Tuning a minibinder against a PBECR2 nuclease fold protein

The target is a PBECR2 nuclease fold domain-containing protein from Cohaesibacter, possibly just one domain of it. Its binding site spans helices, strands and loops, with many basic side chains around a small nonpolar patch.

Target sequence: MAKEEVIEIGELPIDKINRALDTELDPGMLVLTPGSARHVKKSHPDEYDQCLPHLQKVISDPSYIGDDFRNKGKFELVRPVQGFDGQSILVAVVTEPDEKGNYRVASFYPVSQAKVDKRRQKGTLVIAR

Starting minibinder, 63 residues: SMKAIRLAMALLRAIDNYLQVVRDSPGDDDSIERALDNVGFAYYELLTQLEYEAAERLKGGNQ

The two are predicted to dock like this:
């Protein structure tokens, strides 16, 4: 069986991420691995094709950055996207880079503004600066 | 391989975390959904790696 191909999304905005999360992560490319793609297709089958074309924009110009204290080892980039009925797209990224220095998409899906607002109120999402 | 072992351990930790979130925060749907999504991610990372390793062994065994 041939190995499925990795999709390069784009460079992470590492300075913004480090400021938002008070971390010292290294610069690197965000990639979508075959395993992550299968996960998103299974878990969010109606949204995979709709979100995928927007991922580069979300990571290059996120409106919000956060982490999930209960699911450590990942951070999130969030951006409102035109044509998603007022929703944003969330891209979850594995914090630990791979051996090549690349970061992996963990998941992506649309999120409602109500959910974004709730996470902002909890302090688990902050404005990207 | 060591990569497959690390991925299996990551899946087990994700399952453990999911069970703990459900137990500790049964009304926090957002946290539960995110924990379950993390299990799915770890599951497919392991599955994809095991499929790759199985395929590589078949190529090596056909020498």
């Amino acid at each position: 069986m041939a190995k499925e191909e990795v999709i390069e999304i784009g460079e992470l905005p590492i300075d913004k991420i480090n400021r938002a999360l008070d971390t010292e992560l290294d610069p690197g490319m965000l990639v979508l691995t075959p395993g992550s793609a299968r996960h998103v297709k299974k878990s969010h089958p109606d949204e995979y094709d709709q979100c995928l074309p927007h991922l580069q924009k979300v990571i290059s110009d996120p409106s919000y950055i956060g982490d999930d204290f209960r699911n450590k080892g990942k951070f999130e980039l969030v951006r409102p996207v035109q044509g998603f009925d007022g929703q944003s797209i969330l891209v979850a990224v594995v914090t630990e880079p791979d051996e090549k220095g690349n970061y992996r998409v963990a998941s992506f899906y649309p999120v409602s503004q109500a959910k974004v607002d709730k996470r902002r109120q909890k302090g688990t999402l902050v404005i990207a600066r | 391989s060591m990569k497959a072992i690390r991925l299996a351990m990551a899946l087990l930790r994700a399952i453990d975390n999911y069970l703990q979130v459900v137990r500790d925060s049964p009304g926090d749907d957002d946290s539960i959904e995110r924990a379950l999504d993390n299990v799915g991610f770890a599951y497919y990372e392991l599955l994809t790696q095991l499929e790759y390793e199985a395929a590589e062994r078949l190529k090596g065994g056909n020498q």

Every structure and binding outcome here comes from computer prediction rather than measurement.

The binder meets the site mainly with its second helix. Its F41 rests on target V94 and A106, its D37 hydrogen-bonds to target H39, H44 and S107, and several of its acids pair with target arginines and a lysine. Edits always refer to the binder, and each mutant is compared with the parent, the best design so far.

1. Problem: Is D30Q/Y52D an upgrade? Solution: No, it is predicted to be more of a sidegrade, so the parent stays. Binder Q30 trades the salt bridge to target R119 for packing and hydrogen bonds with R119 and K115, which may compensate. Position 52 has no lasting target contact either way.

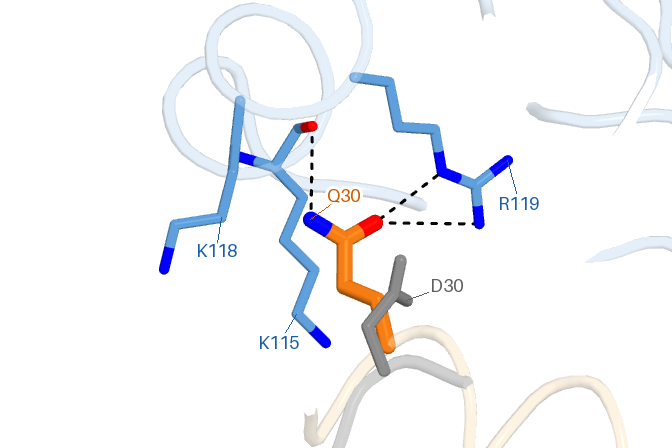
D30Q beside target K115, K118 and R119, with the old side chain gray, the new one orange and target residues blue. Throughout, dashed lines are the polar contacts of just the one model drawn; the description keeps to bonds found in a majority of the models.

2. Problem: Which tag fits R34H/N38E/F41M/T48E: better, worse or tie? Solution: Worse, by a wide predicted margin, with no reliable bound structure. In the parent, R34 pairs with target D68 and E76, F41 covers the nonpolar patch, and T48 hydrogen-bonds to target R38. Disturbing any of these could be responsible.

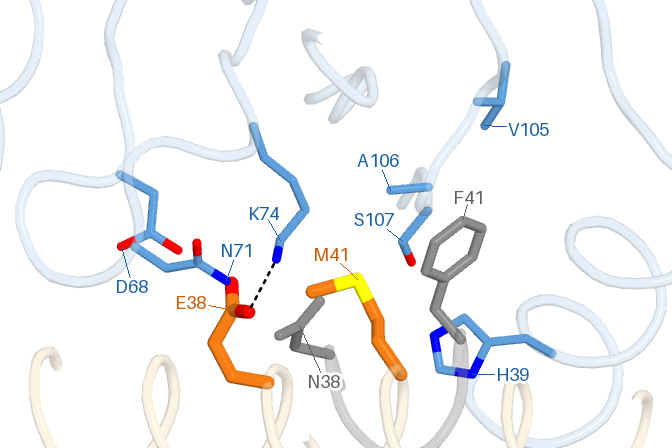
F41M and N38E near target H39, N71, K74 and A106.

3. Problem: True or false: D28Q/R34Y makes a weaker binder? Solution: True, predicted binding weakens. Binder Y34 hydrogen-bonds to target E76 and R119 but gives up the salt bridges to D68 and E76, perhaps a poor trade here. Binder position 28 also loses its faint contact with target K122.

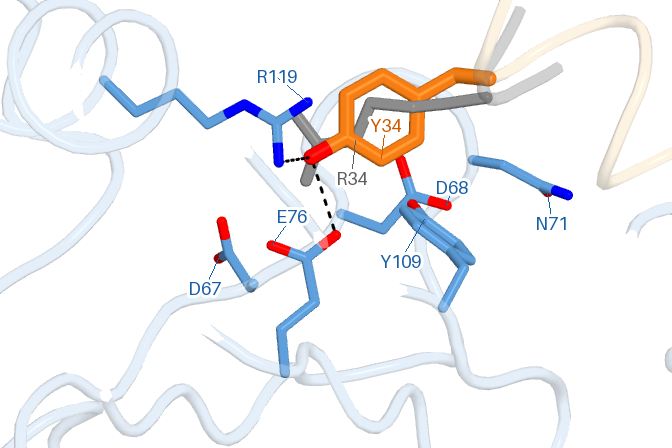
R34Y among target D68, E76 and R119.

4. Problem: Does R34Y/D37Y undermine what the parent does well? Solution: Yes, predicted binding falls sharply, and the binder cannot be placed with confidence. Besides removing the charge at 34, the mutant puts a bulky ring where a small acid bonds to target H39, H44 and S107, probably crowding that polar cluster.

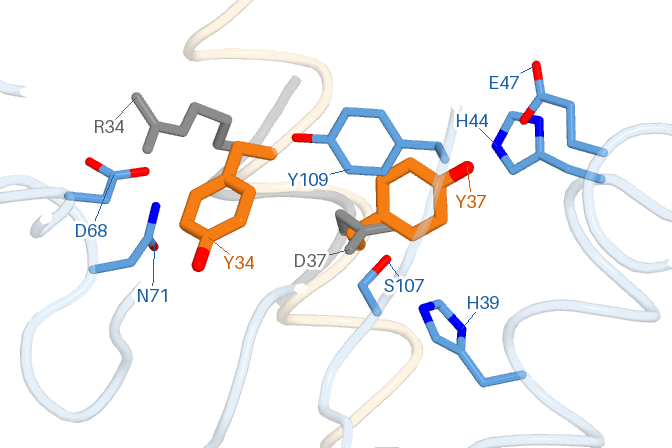
R34Y and D37Y near target H39, H44, D68 and S107.

5. Problem: Is D28F/T48D an upgrade? Solution: No, it is a steep predicted downgrade, with no dependable docking. The parent's D28 only grazes target K122, and its T48 hydrogen-bonds to target R38. Aspartate might seem a good partner for that arginine, so these contacts leave the loss unexplained.

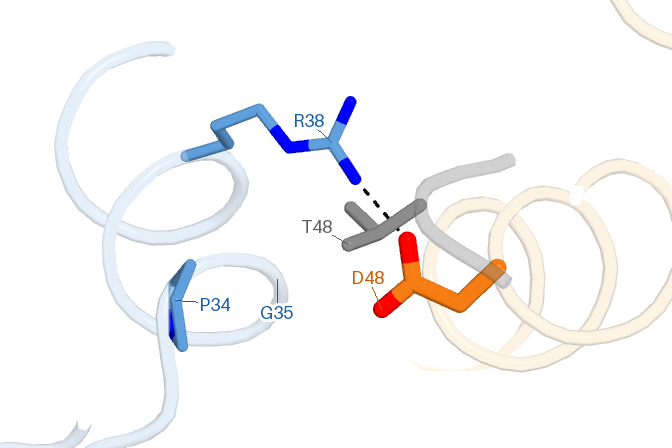
T48D beside target P34, G35 and R38.

6. Problem: Is S31R/R34Y/N38G/Y44D better, worse or a tie? Solution: Far better in the prediction, and all four edits pass into the new parent. Binder R31 gains a contact with target F69. Binder D44 adds a salt bridge to target K42 while still lying against R38 and H39. Binder Y34 settles against target D68, K74, E76 and A92, swapping arginine's salt bridges for a hydrogen bond to E76 and removing a positive charge near target R119. Since R34Y also appears in two losing mutants, context may matter: perhaps glycine at 38 makes room for the ring. No edit can take the credit alone.

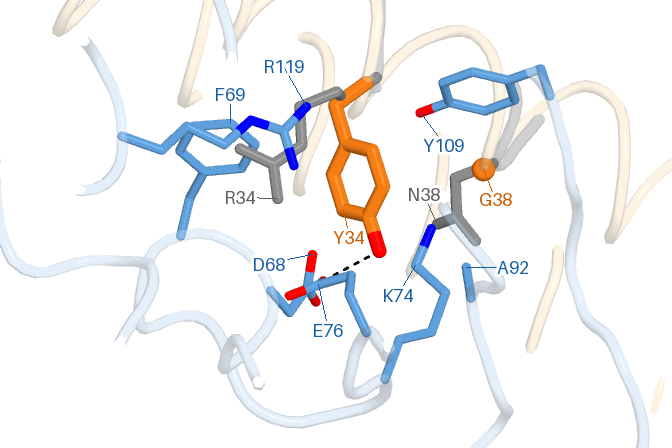
R34Y and N38G among target D68, K74, E76 and A92.

7. Problem: True or false: D30R/E51Q weakens binding? Solution: True, modelled binding is much weaker and the placement uncertain. The parent's D30 and E51 form salt bridges with target R119 and R38, respectively. Neutralizing one acid and reversing the other's charge probably loosens both ends of the interface.

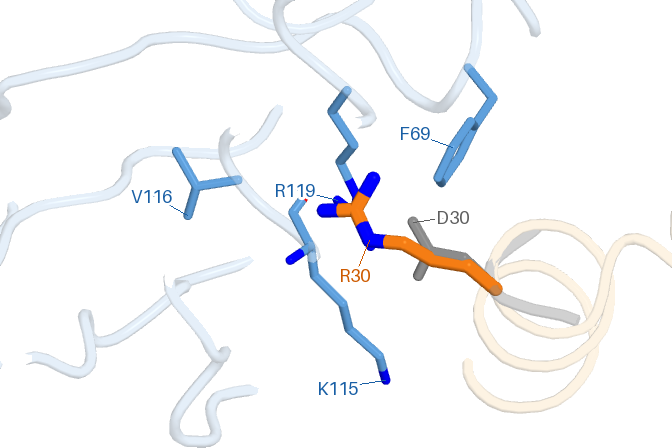
D30R laid onto the parent's pose, near target K115 and R119.

8. Problem: Does D28Y/Y34N/D37H/G40T undermine the parent's strengths? Solution: Yes, severely in the prediction, which yields no trustworthy complex. The edits remove the acid now paired with target K122, the ring against target A92, and the aspartate bonded to the target histidines. Threonine at 40 may also crowd target H39.

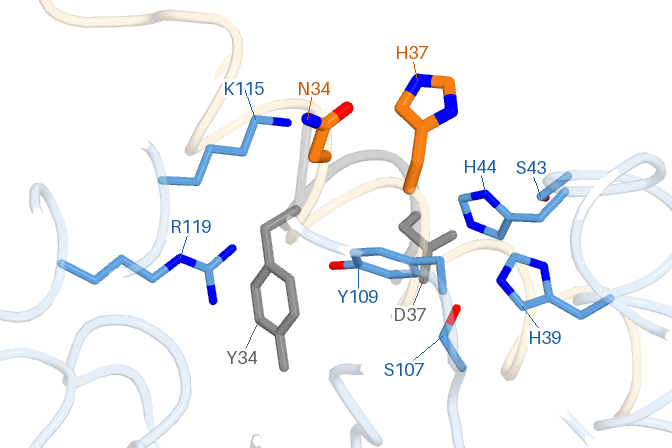
D37H and Y34N laid onto the parent's pose, near target H39, H44, S107 and Y109.

9. Problem: Is D37V/G40R/Y43H/E45K an upgrade? Solution: No, it is a large computed downgrade, with no convincing bound position. Valine cannot reproduce the side-chain hydrogen bonds of binder D37. Lysine replaces the acid paired with target R104, and arginine adds further positive charge near target H39, so repulsion plausibly contributes.

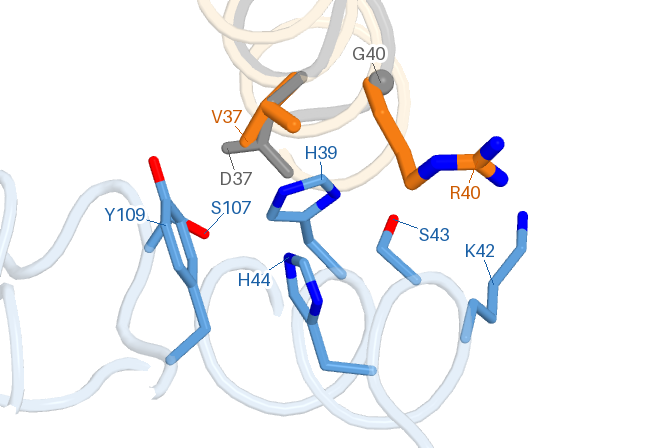
D37V and G40R laid onto the parent's pose, near target H39, K42, H44 and S107.

10. Problem: Better, worse or tie for R6N/E33H/F41Y/E51Q? Solution: Much worse, as modelled. Binder positions 33 and 51 lose their salt bridges to target K115 and R38, though Q51 hydrogen-bonds to the latter. Binder Y41 stays on the nonpolar patch, but both it and E45 lose touch with target R104. Position 6 has no steady contact. The lost charge pairs and the added hydroxyl are both suspects.

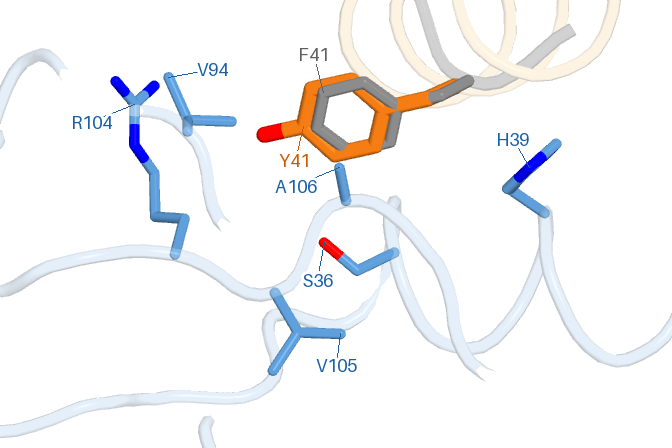
F41Y among target H39, V94, R104 and A106.

11. Problem: True or false: R6G/D28N/F41L/E45K makes a weaker binder? Solution: True, it is predicted to be far weaker and has no well-defined docking. The acids facing target K122 and R104 disappear along with the ring at 41. Glycine could also destabilize the binder's first helix.

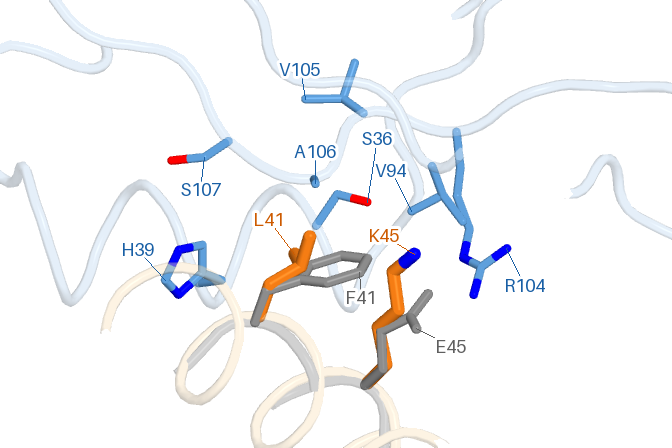
F41L and E45K laid onto the parent's pose, near target H39, V94, R104 and A106.

12. Problem: Does F41L/L47I undermine the parent's grip? Solution: Yes, predicted binding drops heavily. Binder L41 still meets target S36, H39 and A106 but no longer reaches V94 or R104, while binder I47 only brushes target R38. Farther away, the salt bridges to target K122 and R119 vanish. Both edits preserve nonpolar character, so shape and reach seem to matter.

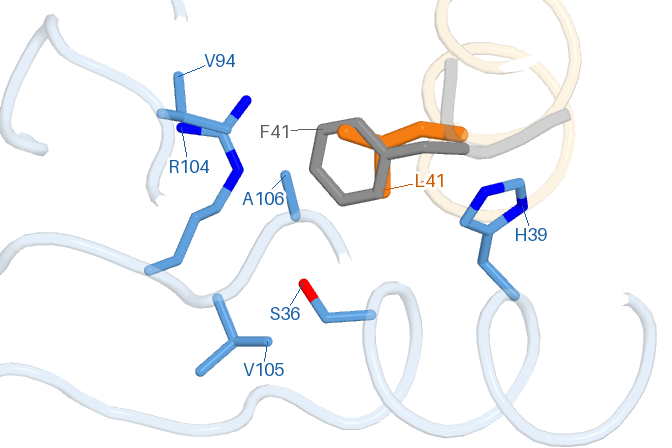
F41L beside target S36, H39, V94, R104 and A106.

13. Problem: Is D29E/L47Q an upgrade? Solution: Yes, a predicted upgrade, and both edits join the parent. Binder Q47 lies against target R38 as leucine does, and a polar amide may suit that charged neighbor better. Binder T48 gains packing with target P34. Binder D44 gains a hydrogen bond to target H39 and loses its packing on target K42, though that salt bridge remains. Position 29 has no steady target contact, but its contribution cannot be excluded.

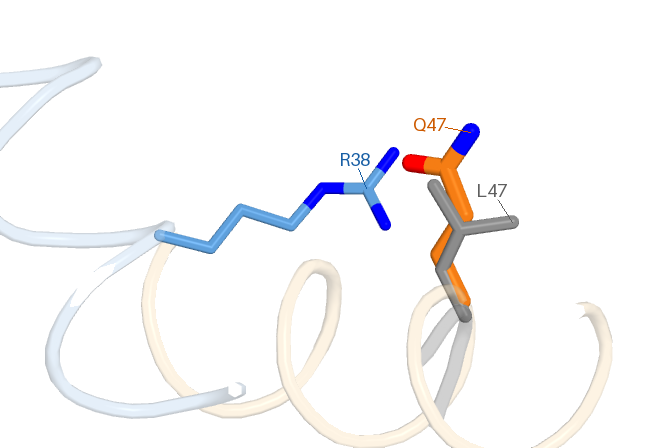
L47Q beside target R38.

14. Problem: How should F41I/Y52F be tagged: better, worse or tie? Solution: Worse, with a large predicted loss and no credible bound arrangement. Position 52 makes no lasting contact in the parent, so suspicion falls on 41, where branched isoleucine probably cannot cover the same surface as a flat ring.

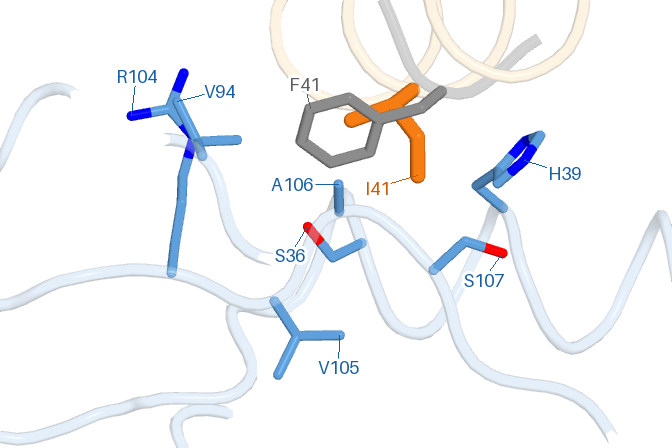
F41I near target H39, V94, R104 and A106.

15. Problem: True or false: Y34L/F41L/E56D/K59R weakens binding? Solution: True, computed binding is far weaker. Binder L34 loses the hydrogen bond to target E76 and merely skims its neighbors, while L41 loses target S36, V94 and R104. Binder D37 also lets go of target S107. Positions 56 and 59 hardly engage the target, so the missing rings are the likelier cause.

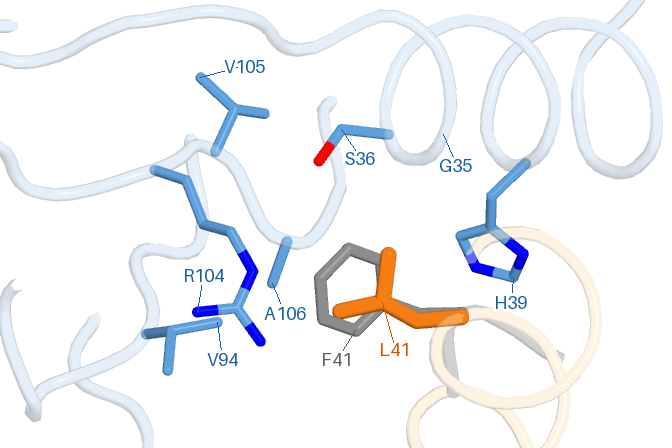
F41L among target G35, S36, H39, V94 and A106.

16. Problem: Does R31E/F41L undermine what the parent does well? Solution: Yes, the predicted loss is large. Binder position 41 retains packing only on target H39 and A106, and positions 31 and 34 both lose target F69. The salt bridges to target K122 and R119 break as in mutant 12, suggesting that leucine at 41 may change how the helix sits.

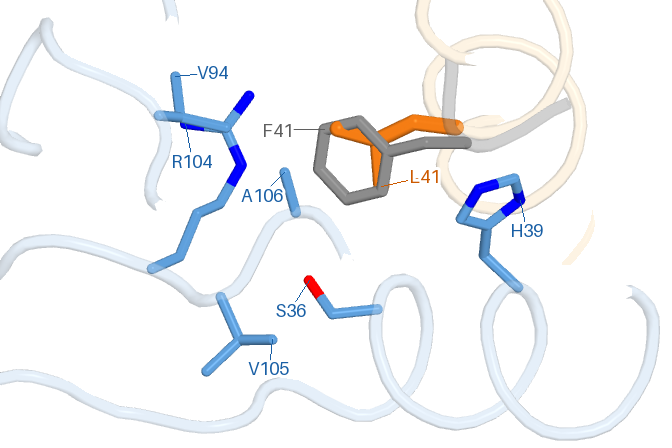
F41L near target H39, V94, R104 and A106.

17. Problem: Is D37Q/F41S an upgrade? Solution: No, it is a major predicted downgrade, leaving the binding position unresolved. Glutamine is longer than aspartate and uncharged, which may disrupt the bonds to target H39, H44 and S107. Serine is probably too small and polar for target V94 and A106.

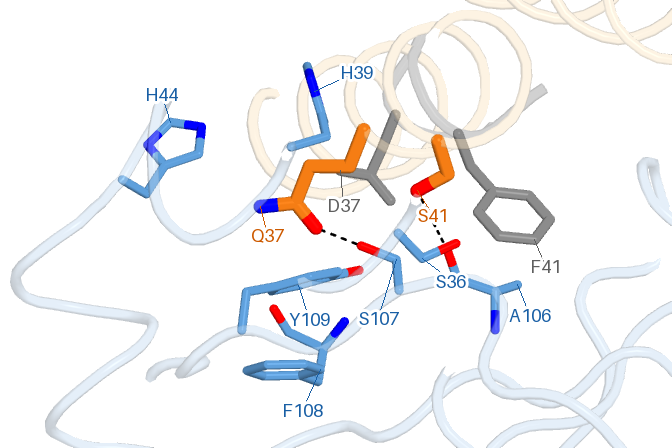
F41S and D37Q near target H39, H44, A106 and S107.

The best design overall is mutant 13, which carries D29E/S31R/R34Y/N38G/Y44D/L47Q and is predicted to bind far better than the start, with a confidently modelled interface.

Final sequence: SMKAIRLAMALLRAIDNYLQVVRDSPGDEDRIEYALDGVGFAYDELQTQLEYEAAERLKGGNQ

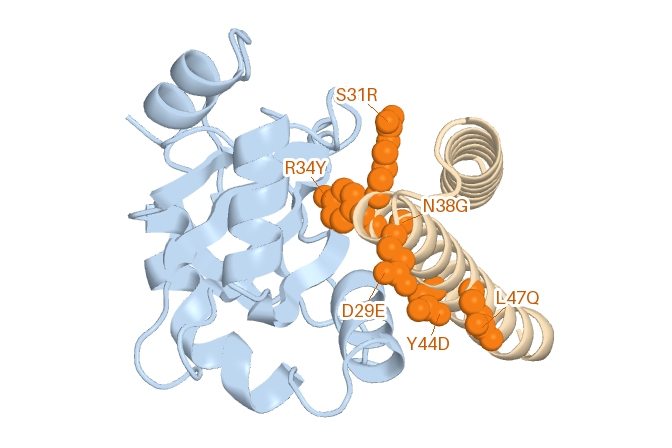
The final complex, with the target pale blue, the binder pale orange and side chains that differ from the start as orange spheres.

So what does this target want? The predictions favor a helix centered on phenylalanine at 41, against target S36, H39, V94, R104 and A106, and aspartate at 37, bonded to target H39, H44 and S107. Every mutant replacing either fares far worse, although each carries other edits too.

Around that center, they favor acids facing the target's basic residues: binder D28, D30, E33, D44, E45 and E51 pair with target K122, R119, K115, K42, R104 and R38, respectively. Neutral glutamine at 30 appears tolerable in the starting design. Tyrosine at 34, bonded to target E76, is favored in company with binder R31, G38 and D44. Glutamine at 47, introduced alongside E29, and threonine at 48 complete the contacts around target R38.

The predictions argue against reversing the charge at binder positions 30 or 45, removing several salt bridges together, or treating another nonpolar side chain as interchangeable with the ring of F41.